Engineer: How does a nanobody grip a surface where charged side chains sit among small hydrophobic patches and exposed backbone? That is the problem at this site on deoxyribose-phosphate aldolase/phospho-2-dehydro-3-deoxyheptonate aldolase from Actinosynnema.

The target is: MTPFRTFARQLRIRRMHQHGGPRLLLVPLEQPAAGCGSLARTVAEVIDGGADAVVLHKGLLRHVHPESFTSASLVVNLSASTKHAPDSTHLVAHVEEAVRLGADAVCVSVDFGSDGENRQIADLATVAEECDRWNVPLLASVHPRGPEQGSPELLARAAGLAVDLGADLVELPPVADHAAQADVIAGCAIPVLIAVTHHRVDAETVAEARRALAAGSGGITAGQAVADSGDPAALARVLANVVHADAPRGIPSARSRPHGV

The starting nanobody is: QVQLVESGGGLVQAGGSLRLSCAASGFTVSSYTMRWYRQAPGKEREWVAAIDSGDGYTYYADSVKGRFTISRDNAKNTVYLQMNSLKPEDTAVYYCNVILFSRLLLKENYWGQGTQVTVSA

Structure prediction before any mutation:
């Protein structure tokens, strides 16, 4: 089913694709590796390398240059947890607030399999309704927890919930079994972004990204791997080249549409 | 009108070979990641192999590495699966797959009708 979207939501989504292709590279930088002092440089470098969007908490916006976001989208993460309770994620901002701060899209994290899962699903539902009201694209970020945290079945359920609640994108961790990863992605009606793992060797990060895309992902997120790289711009450029290789599916005119199944 | 049409399946003895073809129309195979899946009787469909857009990197499920080779012929707009050293557990209906994404975050998942591969002991 093709989701109905307003003019503003379509425009914000379309602006995320300035590279010309349909797949996305998002770079989460909510936890700056070198503190806030170098954040503006890192943001500018990864965007110059080809990142389609950077994900930040609202409080980090004072540490970045608005000019960097003329060629990439700003995603504001509305969720946070503390180091003492990493699976107790809470909303720390609202969609309207994020829009006023300049967000092009918002992100919400849900700790599936945690004690707080039900509250966090309700938070996602609240944000999804606000995204519909403000015409803002929504990324749902799945954090698997508990004894099922490696389970493709947990990930499939979580992705299905994100779809049911109206997310435009869902972020999933990688699944070690490539066949299982492909199955989870294939069963999801919206594009899946795979959150690539931090590897000490950049080539392994790139190899993981290639496998995720081969499994059918609509892109990747690469936060800590890029932030911890010796050359974040160079790694972002390699990842962007891989991610952006696919050609876009054109939007059919009203008089000719593909007969999808 | 996106279509995927698989062919080349059949009955073969263990240790034998088959080459499957997936003829694509409505899009250019070199512009998208193309995939093969299979579904054995009573089992869920499982991913087998993929060939990436552009430079054509290939990927394989562990169960078929070293035995199967995915390739494409851009002039014929066709993807192939060369299956060597076939085993009875390779018996399945084999499907060609493509996922097309738009710049409006629309996802269109297309499957062929499948071609039966049967490997006798």

Analyst: All structures and binding changes here are computed, with no measurement to confirm them. Numbering runs sequentially along each chain, without an antibody scheme.

Engineer: What does R103->P do in CDR3? The arginine lies against target H17, G20 to P22 and P248, near the like-charged R14.

Analyst: Predicted affinity falls. Proline keeps only the packing and backbone hydrogen bond with target H17. Its ring may restrict the loop enough to outweigh any relief from repulsion.

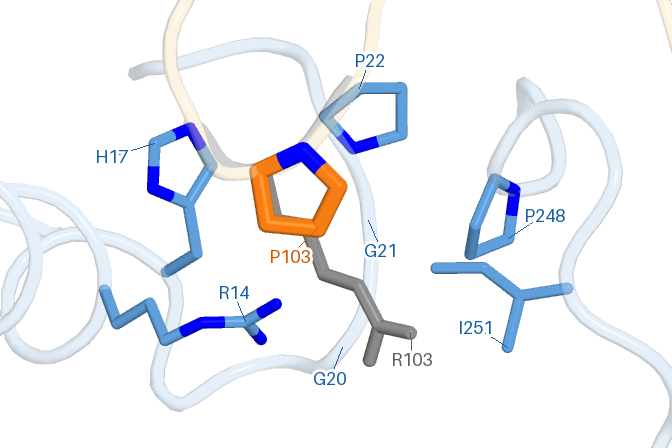
R103->P near target R14, H17 and P22, with the old side chain gray, the new one orange and target residues blue. These views use one predicted model apiece and draw its polar contacts as dashes; the text follows the consensus of the predictions, so the two can differ.

Engineer: And T33->L + Y57->F + I99->S? These touch target A214, R210 and G216 respectively, and the threonine's backbone bonds to target D246.

Analyst: The mutant is far inferior by the score. No reliable binding geometry emerges, so contacts cannot explain the loss or single out a substitution.

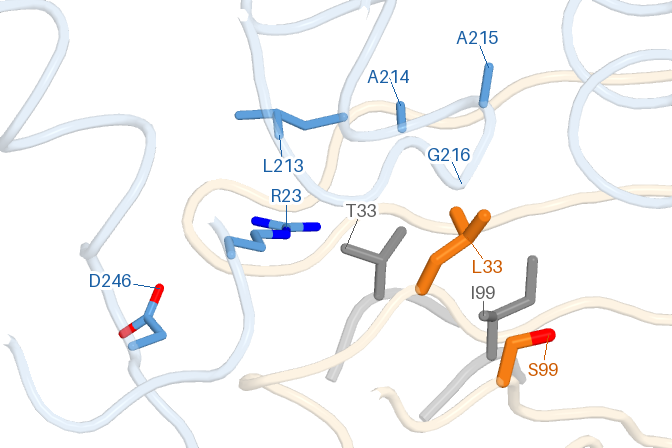
T33->L and I99->S beside target L213 to G216.

Engineer: What about L100->P, where the CDR3 leucine rests on target R249?

Analyst: Predicted affinity decreases sharply. Proline touches target I251 instead, and binder F101 gains target G216. Those modest changes suggest that the cost lies in constraining the backbone.

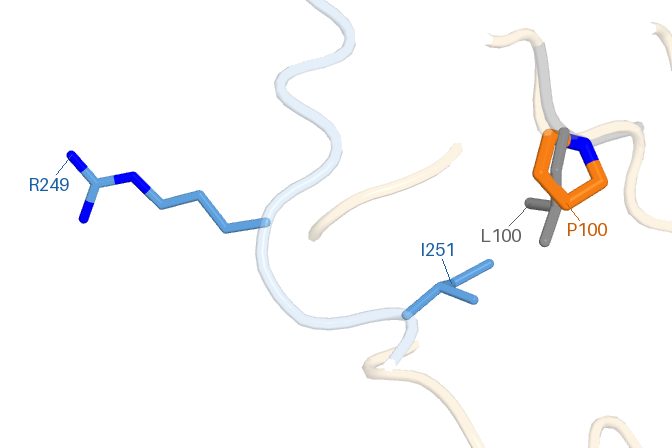
L100->P with target R249 and I251.

Engineer: How does T33->P fare? This CDR1 threonine contacts target A214 and makes that backbone bond to D246.

Analyst: Predicted affinity rises, making this the best design so far. Proline covers target L213 and A214, and binder R35 reaches target A215, although CDR1 loses backbone bonds to target D246 and A247. A compact nonpolar ring plausibly suits this hydrophobic helix end.

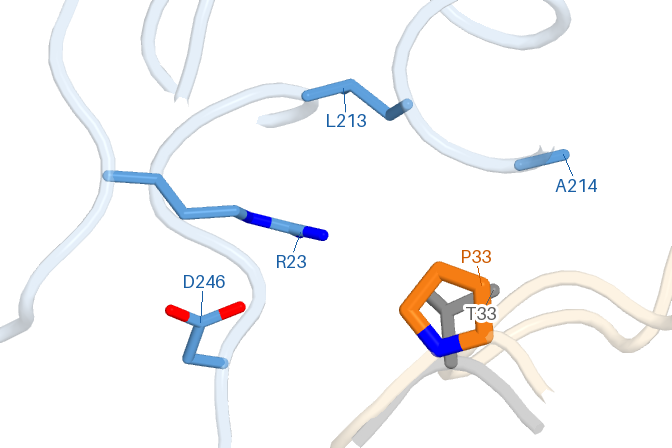
T33->P beside target L213, A214 and D246.

Engineer: On that background, consider F27->Y + P33->I + R103->S. The phenylalanine has no stable partner, the proline covers target L213 and A214, and the arginine meets target R14, H17 and G20 to P22.

Analyst: Predicted affinity falls steeply. Isoleucine keeps proline's partners, while serine hydrogen-bonds to target R14 and H17 but leaves G20 to P22. Losing proline's rigidity may matter, though the three effects cannot be separated.

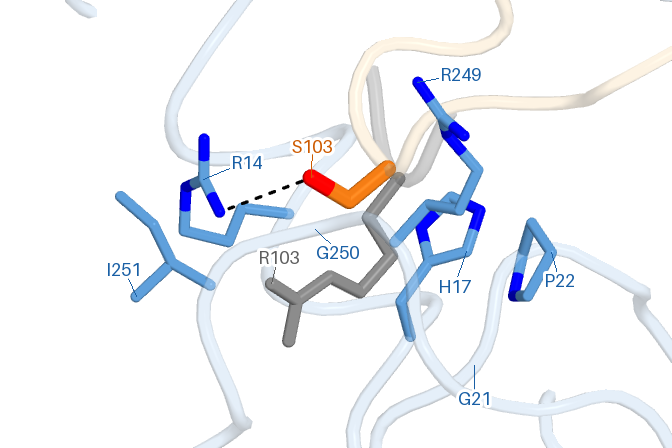
R103->S near target R14, H17, G21 and P22.

Engineer: What happens with I99->L? The isoleucine sits against target G216.

Analyst: There is a large decrease in predicted affinity. Leucine still touches target G216, but binder R35 loses target A215 and binder K107 loses target I190. Isoleucine's branching near the backbone may brace the base of CDR3.

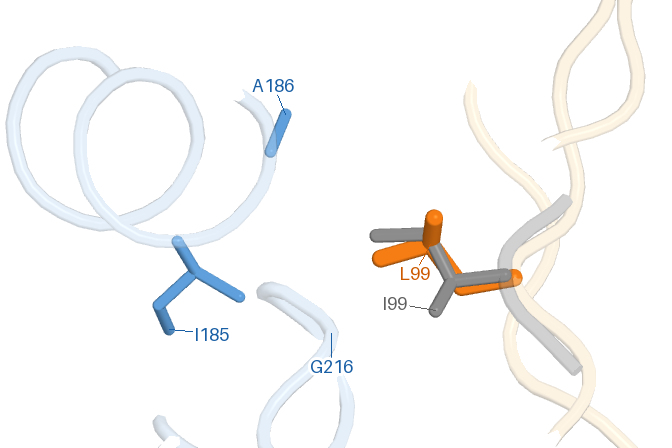
I99->L with target I185, A186 and G216.

Engineer: And L105->P? This leucine nestles among target I13, H17, D168 and L169.

Analyst: By the score, it is far inferior. Proline makes no lasting contact, and binder R103 loses its packing against target H17 and its bond to G20. The substitution probably removes a hydrophobic anchor and distorts the loop.

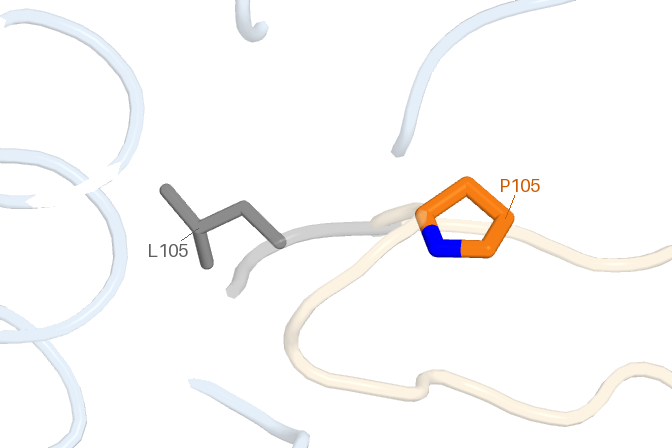
L105->P, with the old binder laid onto the new pose and no target residue close enough to draw.

Engineer: Take S53->A + D55->E + F101->H. The serine grazes target R23 and A245, the aspartate pairs with target R210, and the phenylalanine contacts target P22, P191, S217 and G218.

Analyst: This mutant is superior by the score, and all three substitutions carry forward. Alanine meets target D246, glutamate keeps the salt bridge, and histidine retains most ring contacts while hydrogen-bonding to the backbone of target G218. A polar ring may suit exposed backbone, but its share of the gain is unknown.

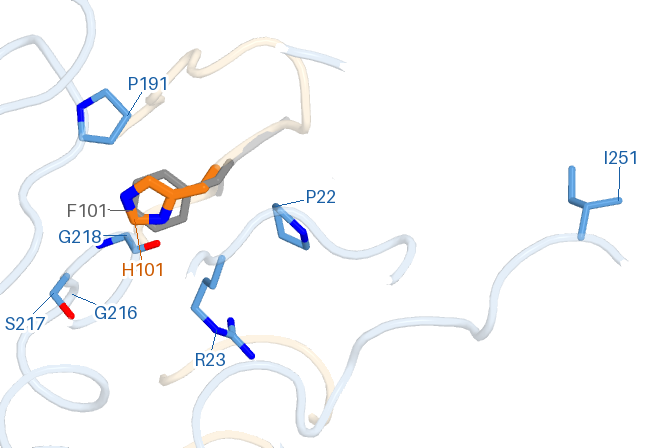
F101->H among target P22, P191 and G216 to G218.

Engineer: What about Y32->N? The tyrosine now only brushes target P22 and R23.

Analyst: Predicted affinity increases, so this becomes the best design so far. Asparagine hardly reaches target R23, but binder H101 adds hydrogen bonds to the backbone of target G216 and S217. The benefit looks indirect: less bulk may let CDR3 settle closer.

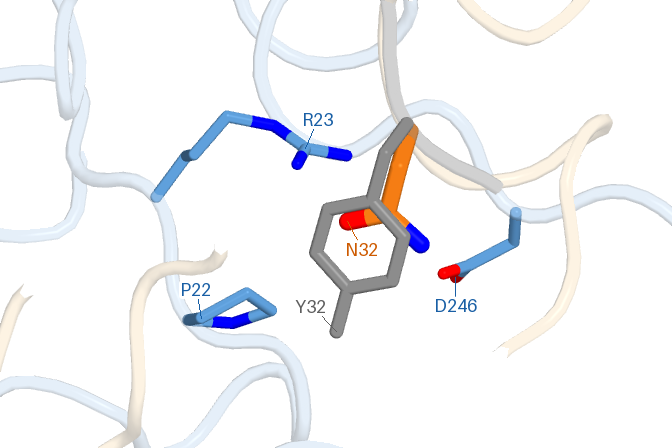
Y32->N near target P22, R23 and D246.

Engineer: How about G26->R + A50->K + L105->G? The glycine has no regular partner, the alanine skims target H178 and A214, and the leucine contacts target I13, H17 and L169.

Analyst: Predicted affinity decreases greatly, and the nanobody shifts. The new basic residues make only glancing contacts, glycine's backbone bonds to target R5, and binder P33 and R35 leave target A214. Losing the leucine anchor is a plausible cause, though added bulk and charge could contribute.

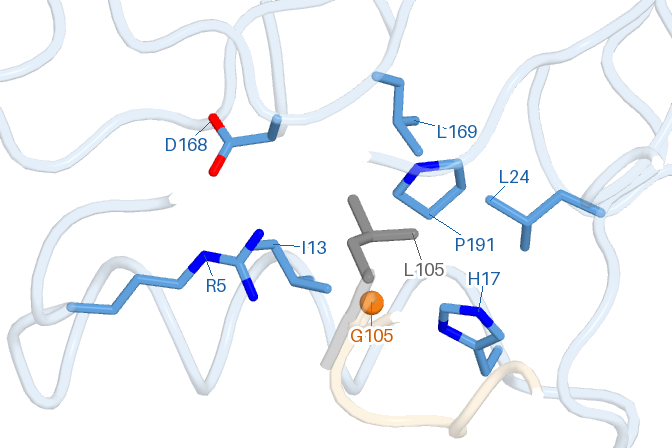
L105->G with target R5, I13, H17 and L169.

Engineer: And H101->D? The histidine touches target P22 and P191 and bonds to the backbone of G216 to G218.

Analyst: Predicted affinity is essentially unchanged, and histidine stays. Aspartate keeps only target P191, while new contacts appear elsewhere, including a backbone bond from binder G54 to target D246. Either these compensate or histidine's bonds are worth less than they appear.

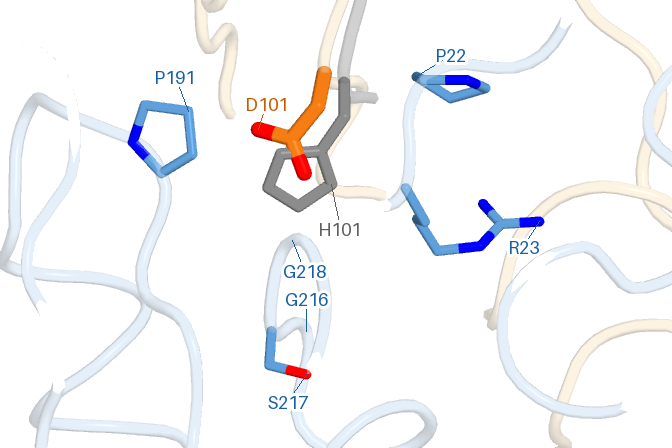
H101->D beside target P22, P191 and G216 to G218.

Engineer: Consider Y57->H + R103->K + L105->W. The tyrosine lies on target R210, the arginine on target H17, G20 and G21, and the leucine on target I13, H17 and L169.

Analyst: The mutant is about level by the score and is not kept. Histidine and lysine preserve similar contacts. Tryptophan adds target M16, L24, P137 and D168, plus a hydrogen bond to H17. The pocket seems to accept a larger hydrophobe, without net benefit in this combination.

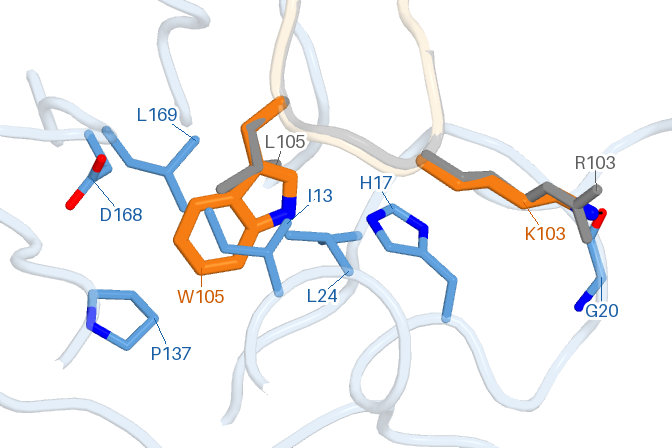
L105->W and R103->K among target I13, H17, G20 and L169.

Engineer: What does Y59->R do? This CDR2 tyrosine spans target H178, R210, R211 and A214.

Analyst: Predicted affinity falls heavily. Arginine touches target A179 and forms a salt bridge with D183, but the nanobody moves, pulling its P33 and R35 off target A214. A cation probably fits poorly where the ring lies against two target arginines.

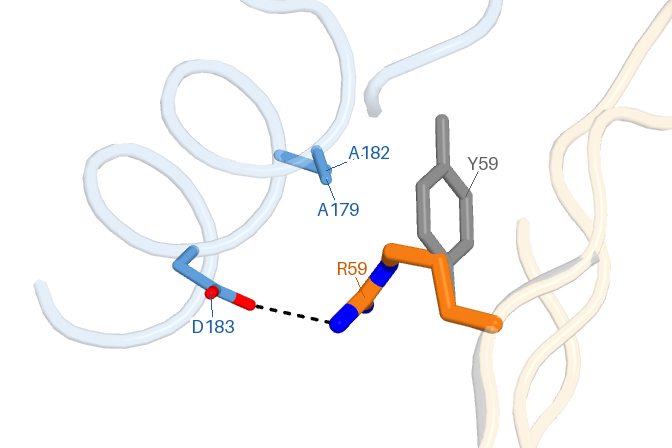
Y59->R near target A179, A182 and D183, with the old binder laid onto the new pose.

Engineer: And S102->N + R103->S + L106->G? The serine grazes target H17 and P22, the arginine contacts target H17, G20 and G21, and the leucine rests on target T2 and P3.

Analyst: Predicted affinity holds roughly steady, and none is adopted. Asparagine bonds to target T2, serine keeps the backbone bond to target H17, and glycine makes only faint contacts. Unless gains mask losses, the arginine and leucine side chains contribute little.

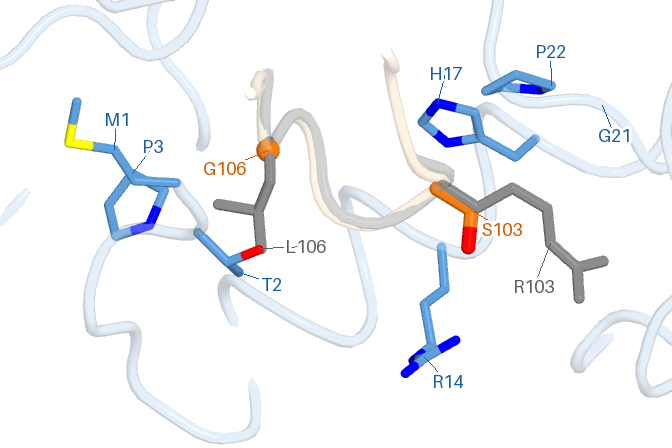
R103->S and L106->G with target T2, P3, R14 and H17.

Engineer: How does D52->E fare? The aspartate forms a salt bridge with target R210 and touches A214.

Analyst: The two are comparable by the score, so aspartate remains. Glutamate keeps the bridge and lies against target R210, suggesting that either length can deliver the charge.

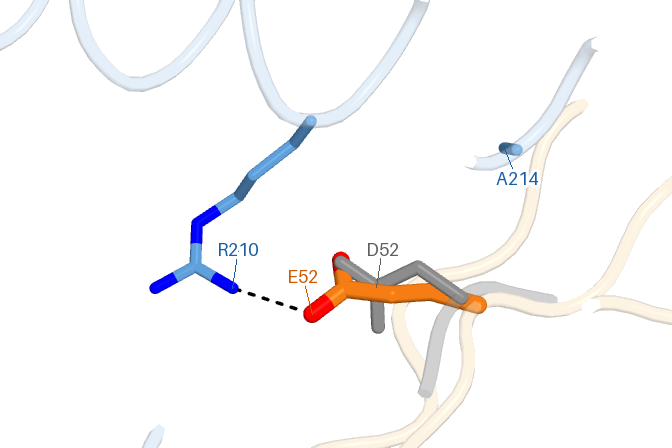
D52->E beside target R210 and A214.

Engineer: What about L106->Q, replacing the leucine against target T2 and P3?

Analyst: Predicted affinity scarcely moves, and leucine stays. Glutamine retains target T2 alone, so hydrophobic contact here seems dispensable.

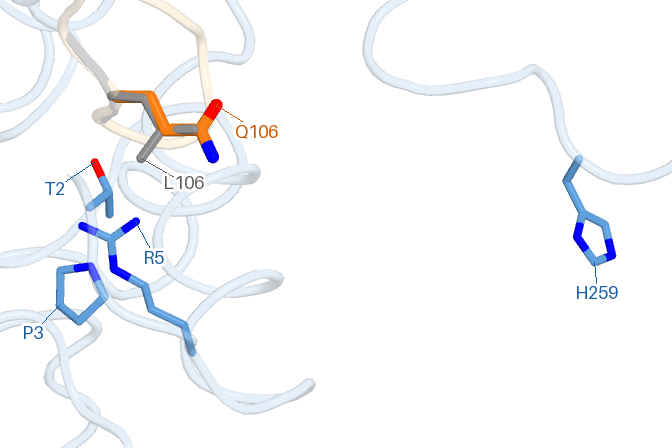
L106->Q near target T2, P3 and R5.

Engineer: Which design is best overall?

Analyst: The one carrying Y32->N + T33->P + S53->A + D55->E + F101->H. It is far superior to the start by the score, with a confidently predicted interface.

Its sequence is: QVQLVESGGGLVQAGGSLRLSCAASGFTVSSNPMRWYRQAPGKEREWVAAIDAGEGYTYYADSVKGRFTISRDNAKNTVYLQMNSLKPEDTAVYYCNVILHSRLLLKENYWGQGTQVTVSA

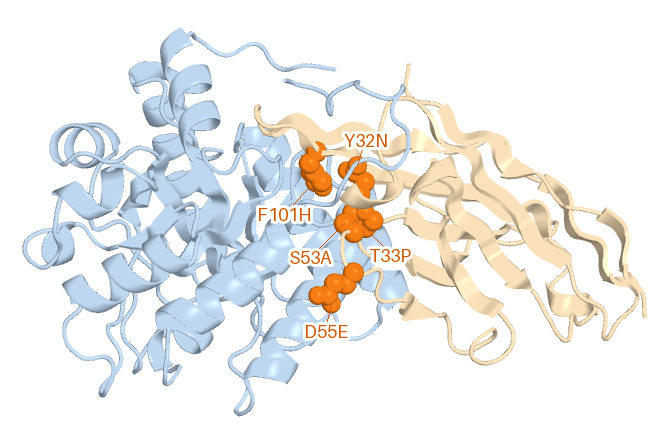
The whole final complex, with the target pale blue, the binder pale orange and side chains that differ from the start as orange spheres.

Engineer: So what does this target want from a binder?

Analyst: Around target R210 to A214, the predictions favor a binder with compact P33, aromatic Y59 and acidic residues at 52 and 55. In CDR3 they favor beta-branched I99 and a substantial hydrophobe at 105 against target I13, H17 and L169. Binder R35, H101 and K107 bond to exposed target backbone, although aspartate also serves at 101, and the other two are never varied. Asparagine is preferred to tyrosine at binder position 32, while 106 is permissive.

The predictions argue against proline at binder positions 100, 103 and 105, leucine at 99 and arginine at 59. An added salt bridge is unlikely to repay a shift that pulls the binder off the helix end around target A214.